# Redesigning a minibinder against an MbtH family protein

The target is an MbtH family protein from Catenulisporales.

Target sequence: MTSPFDDPDGRFNVVVNDEEQYALWPEGLDIPAGWSPLASGDLAECTAYVEEHWVDMRPRSLKSAMAANATAQARTTEDVSA

Starting binder sequence: NNEEENAKLAELTEILEANVEKVVEQIMAADGDDEEAKETALLLVEMILQLFMPKFKKLGIDEDKAEKVVKKIYKKVKKKLQ

All structures and binding outcomes described here were predicted by computer, and none was measured.

Round 1. Changing binder Leu44 to Tyr, in helix 2, was predicted to diminish binding sharply. The leucine had nestled against target Trp25, Pro32 and Trp35, whereas the variant could not be placed reliably on the target. This hydrophobic patch probably lacked room for a tyrosine ring.

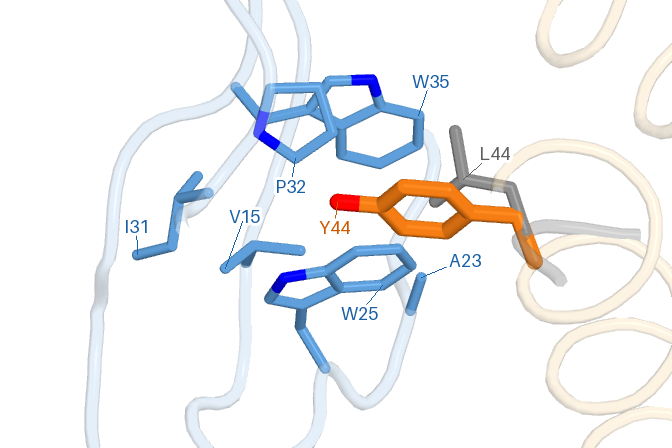
Leu44 to Tyr near target Trp25, Pro32 and Trp35, with the old side chain gray, the new one orange and target residues blue. These views use one predicted model apiece and draw its polar contacts as dashes; the text goes by what most predictions agree on, which may be fewer bonds.

Round 2. Binder Lys22 to Val and Gln26 to Glu, both in helix 1, together left predicted binding about the same. Valine gave up lysine's hydrogen bond to target Ser61 but touched Glu19, Gln21 and Pro59. Glu26 lost the hydrogen bond to target Asn17. The starting design remained the parent sequence.

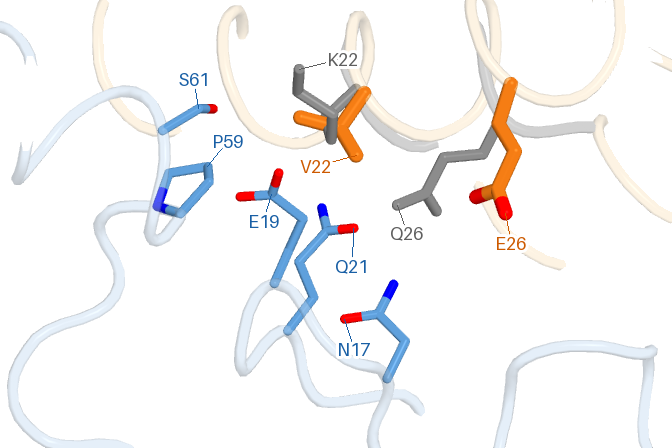
Lys22 to Val and Gln26 to Glu, with target Asn17, Glu19, Gln21, Pro59 and Ser61.

Round 3. Binder Val24 to Ile, in helix 1, was computed to be neutral and was not kept. Neither side chain made lasting contact with the target.

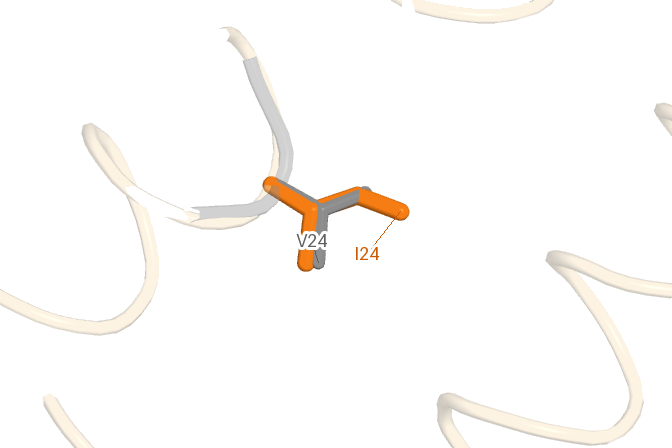
Val24 to Ile, with no target residue close enough to draw.

Round 4. With binder Ala18 to Gly in helix 1 and Leu51 to Trp in helix 2, the modelled interface deteriorated badly. Ala18 had rested on target Pro59, and Leu51 on Ala23, Leu24 and Val50, but no dependable binding arrangement emerged for the variant. Glycine may have loosened the helix, or tryptophan may have been too bulky.

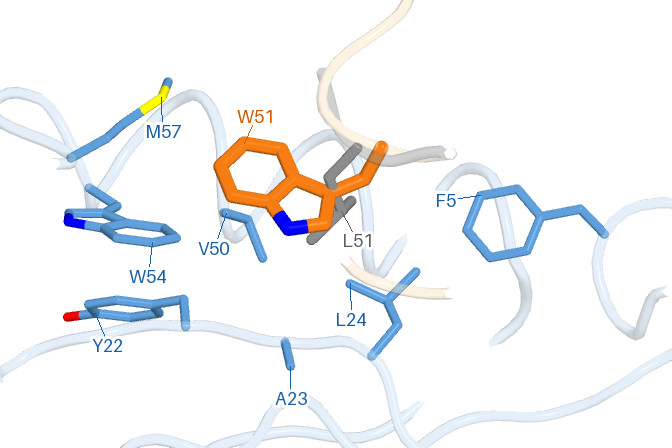
Leu51 to Trp, with target Ala23, Leu24, Val50 and Trp54.

Round 5. Binder Asn6 to Asp in helix 1, paired with Leu44 to Ala, was computed to be unfavorable. Position 6 stayed clear of the target, while Ala44 only grazed Trp25 of the target patch that leucine had covered. Lost hydrophobic packing was the likelier cause, although neither change was tested alone.

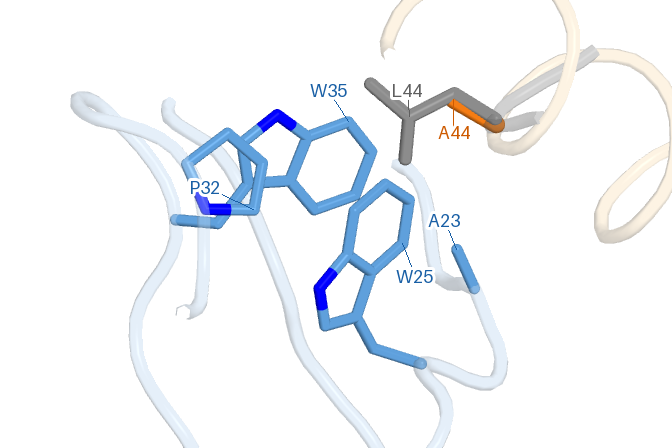
Leu44 to Ala, with target Trp25, Pro32 and Trp35.

Round 6. Changing binder Asn19 to Gly, in helix 1, weakened predicted binding. Asparagine had hydrogen-bonded to target Gln21 and the backbone of Met57 while lying against Trp54 and Pro59. Glycine kept only a backbone hydrogen bond to Gln21. New polar contacts from binder Lys55 apparently could not replace a side chain that tied several target residues together.

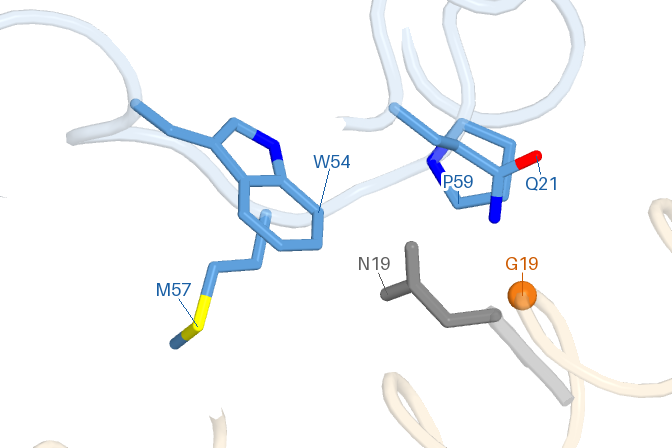
Asn19 to Gly, with target Gln21, Trp54, Met57 and Pro59.

Round 7. Binder Lys55 to Asn, in helix 2, was predicted to be harmful. Both residues touched target Met57, but binder Leu51 lost contact with target Leu24, and binder Lys58 lost its salt bridge to target Glu51. Lysine's length and positive charge may have suited the neighborhood of that glutamate.

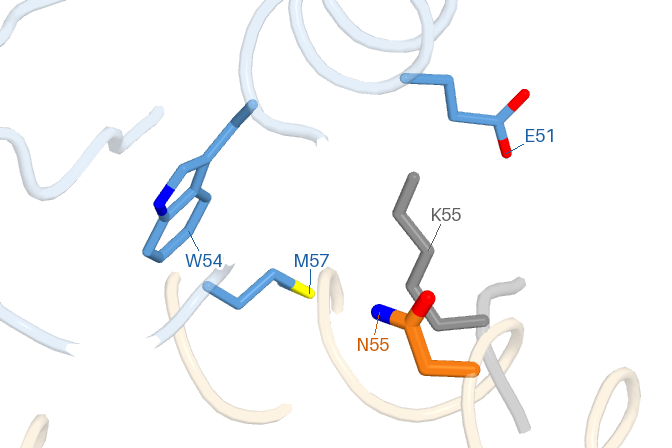
Lys55 to Asn, with target Glu51, Trp54 and Met57.

Round 8. The modelled interface deteriorated when binder Leu44 was changed to Gln. Glutamine still reached target Trp25 and Pro32, but both it and binder Val23 lost contact with target Trp35. Alongside the tyrosine and alanine variants, this suggested a site that needed a nonpolar side chain of about leucine's size.

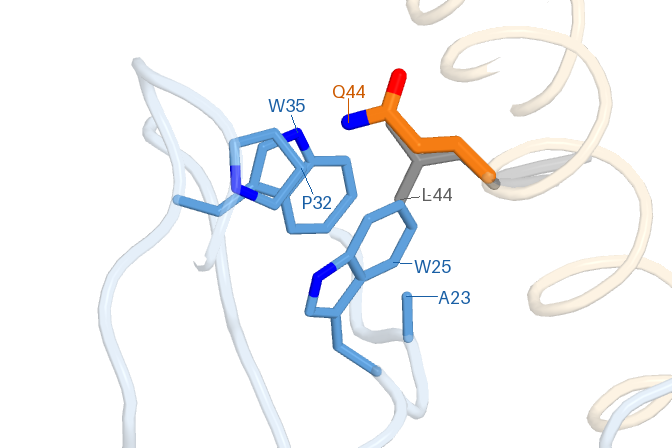
Leu44 to Gln, with target Trp25, Pro32 and Trp35.

Round 9. Binder Asp31 to Met, in helix 1, was predicted to boost binding. Aspartate had made no lasting contact, and methionine only brushed target Ala33. However, binder Gln26 moved its hydrogen bond from target Asn17 to the backbone of Ala33. Removing a charge may have helped the helix settle against this largely nonpolar loop. The variant became the parent sequence.

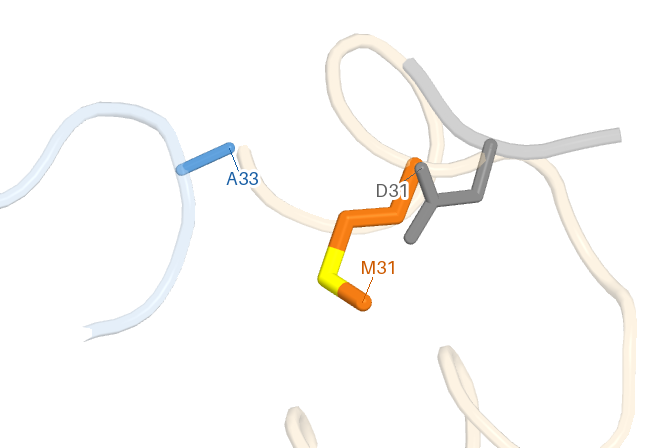
Asp31 to Met, with target Ala33.

Round 10. Predicted binding was far weaker after changing binder Ile48 to Arg, in helix 2. Isoleucine had lightly touched target Tyr22, Ala23 and Trp35. Arginine pressed against Gln21, Tyr22 and Ala23 and added hydrogen bonds, but binder Asn19 lost its backbone bond to target Gln21 and its contact with Pro59. The cost of burying a large, charged group probably outweighed the new contacts.

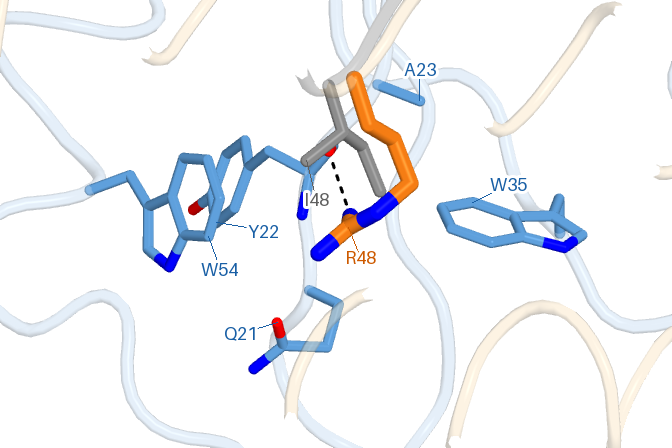
Ile48 to Arg, with target Gln21, Tyr22, Ala23 and Trp35.

Round 11. Changing binder Gln50 to Tyr, in helix 2, improved the modelled interface. Glutamine had touched target Phe5, and tyrosine kept that contact while also reaching target Leu43. Its aromatic ring likely covered these hydrophobic residues better than an amide could. Tyr50 joined Met31 in the parent sequence.

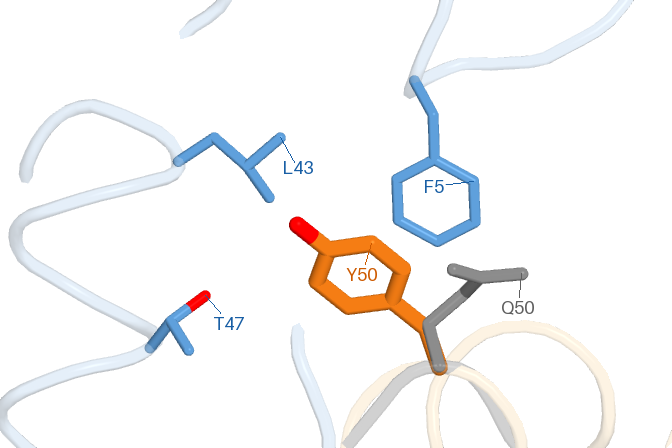
Gln50 to Tyr, with target Phe5, Leu43 and Thr47.

Round 12. Binder Ile27 to Gln, in helix 1, was computed to be unfavorable. Isoleucine had skimmed target Pro32, Ala33 and Trp35. Glutamine formed hydrogen bonds to the Ala33 backbone and Trp35, but binder Gln26 lost its bonds to the same partners. The change thus seemed to relocate existing bonds while sacrificing nonpolar surface.

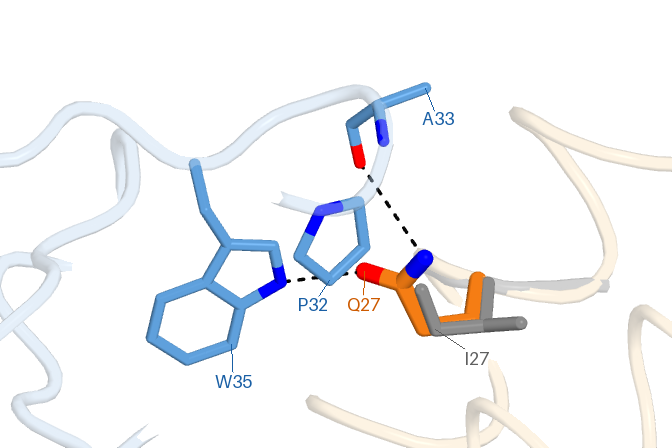
Ile27 to Gln, with target Pro32, Ala33 and Trp35.

Round 13. Binder Ile15 to Gln, in helix 1, was predicted to diminish binding. Isoleucine had lain against target Met57 and Arg58, whereas glutamine scarcely reached Met57. A branched hydrocarbon was probably a better match for the nonpolar stretches of those long side chains.

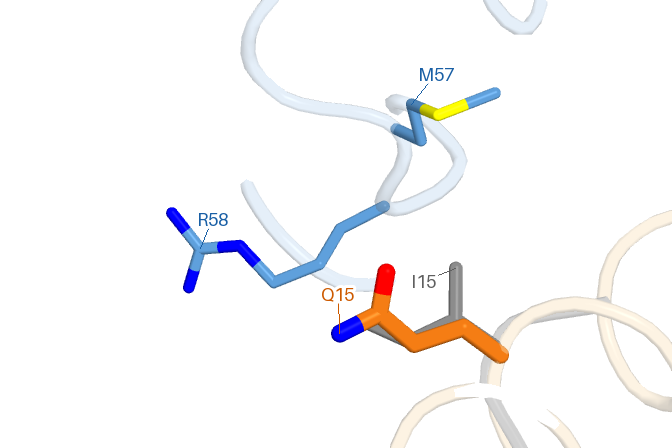
Ile15 to Gln, with target Met57 and Arg58.

Round 14. Changing binder Glu25 to Lys, in helix 1, was predicted to be harmless but no help. Neither residue engaged the target, and the charge reversal was not kept.

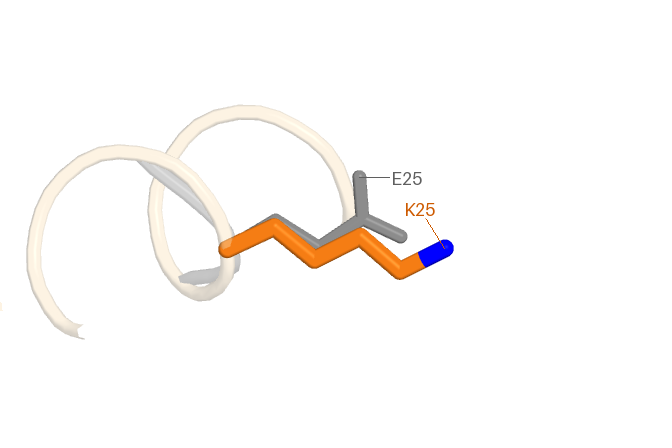
Glu25 to Lys, with no target residue close enough to draw.

Round 15. Binder Leu51 to Asp left the modelled interface about as good as before. Aspartate kept contact with target Val50 and exchanged Ala23 and Leu24 for Trp54, which binder Ile48 now also touched. This repacking may have offset the loss of a hydrophobic side chain. The parent sequence retained leucine.

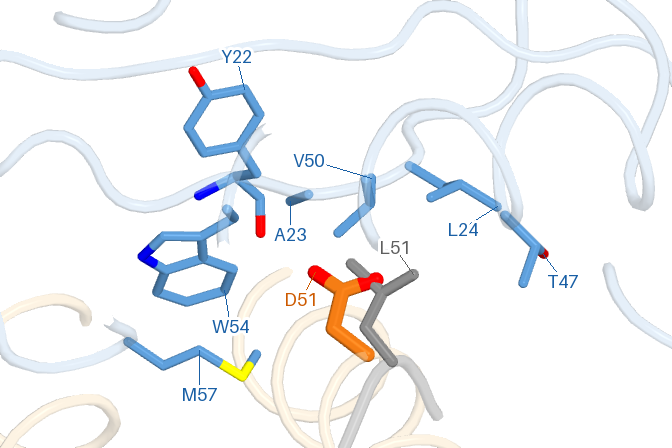
Leu51 to Asp, with target Ala23, Leu24, Val50 and Trp54.

Round 16. Binder Asn1 to Ser, at the N-terminus, and Glu67 to Arg, in helix 3, together gave stronger predicted binding. Neither position had lasting target contacts before or after, so the contacts did not explain the gain, and neither change could be credited alone. Both were kept.

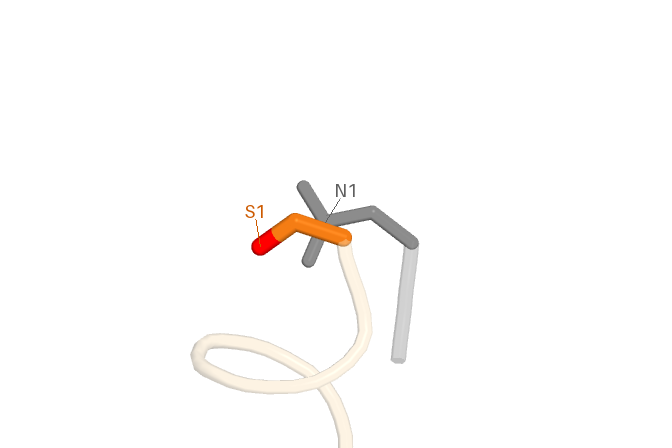
Asn1 to Ser, with no target residue close enough to draw.

The best design therefore carried Asn1 to Ser, Asp31 to Met, Gln50 to Tyr and Glu67 to Arg. Its interface was modelled with confidence, and its predicted binding was much stronger than that of the starting design.

Final binder sequence: SNEEENAKLAELTEILEANVEKVVEQIMAAMGDDEEAKETALLLVEMILYLFMPKFKKLGIDEDKARKVVKKIYKKVKKKLQ

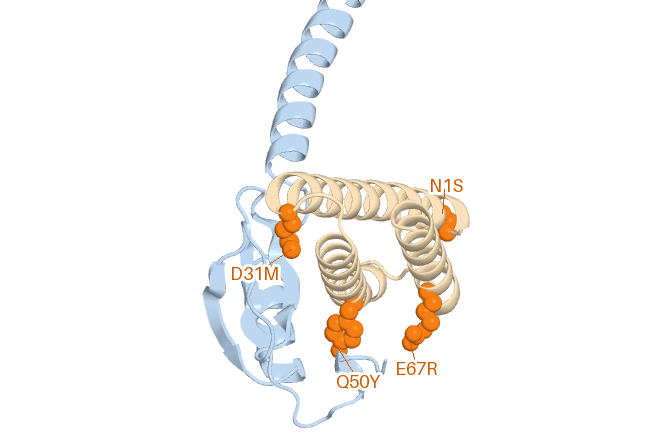
The final complex, with the target pale blue, the binder pale orange and side chains that differ from the start shown as orange spheres.

Against this target, the predictions favored a largely hydrophobic face on binder helices 1 and 2. They favored a medium-sized aliphatic residue, Leu44, against target Trp25, Pro32 and Trp35, an aromatic Tyr50 against target Phe5 and Leu43, and a branched Ile15 against target Met57 and Arg58. Binder Met47 and Phe52 supplied further packing but were never varied.

Among the binder's polar residues, Asn19 was preferred for linking target Gln21 and Met57, and the long Lys55 beside target Met57. Near the target's Ala33 loop, the models favored nonpolar residues at binder positions 27 and 31, with Gln26 providing the hydrogen bonds. Binder positions 24, 25 and 51 tolerated the single changes tried.

The predictions argued against a bulky, tiny or polar residue at binder position 44, glycine at 19, glutamine at 15 or 27, and especially arginine at 48, where new hydrogen bonds came at the expense of established ones.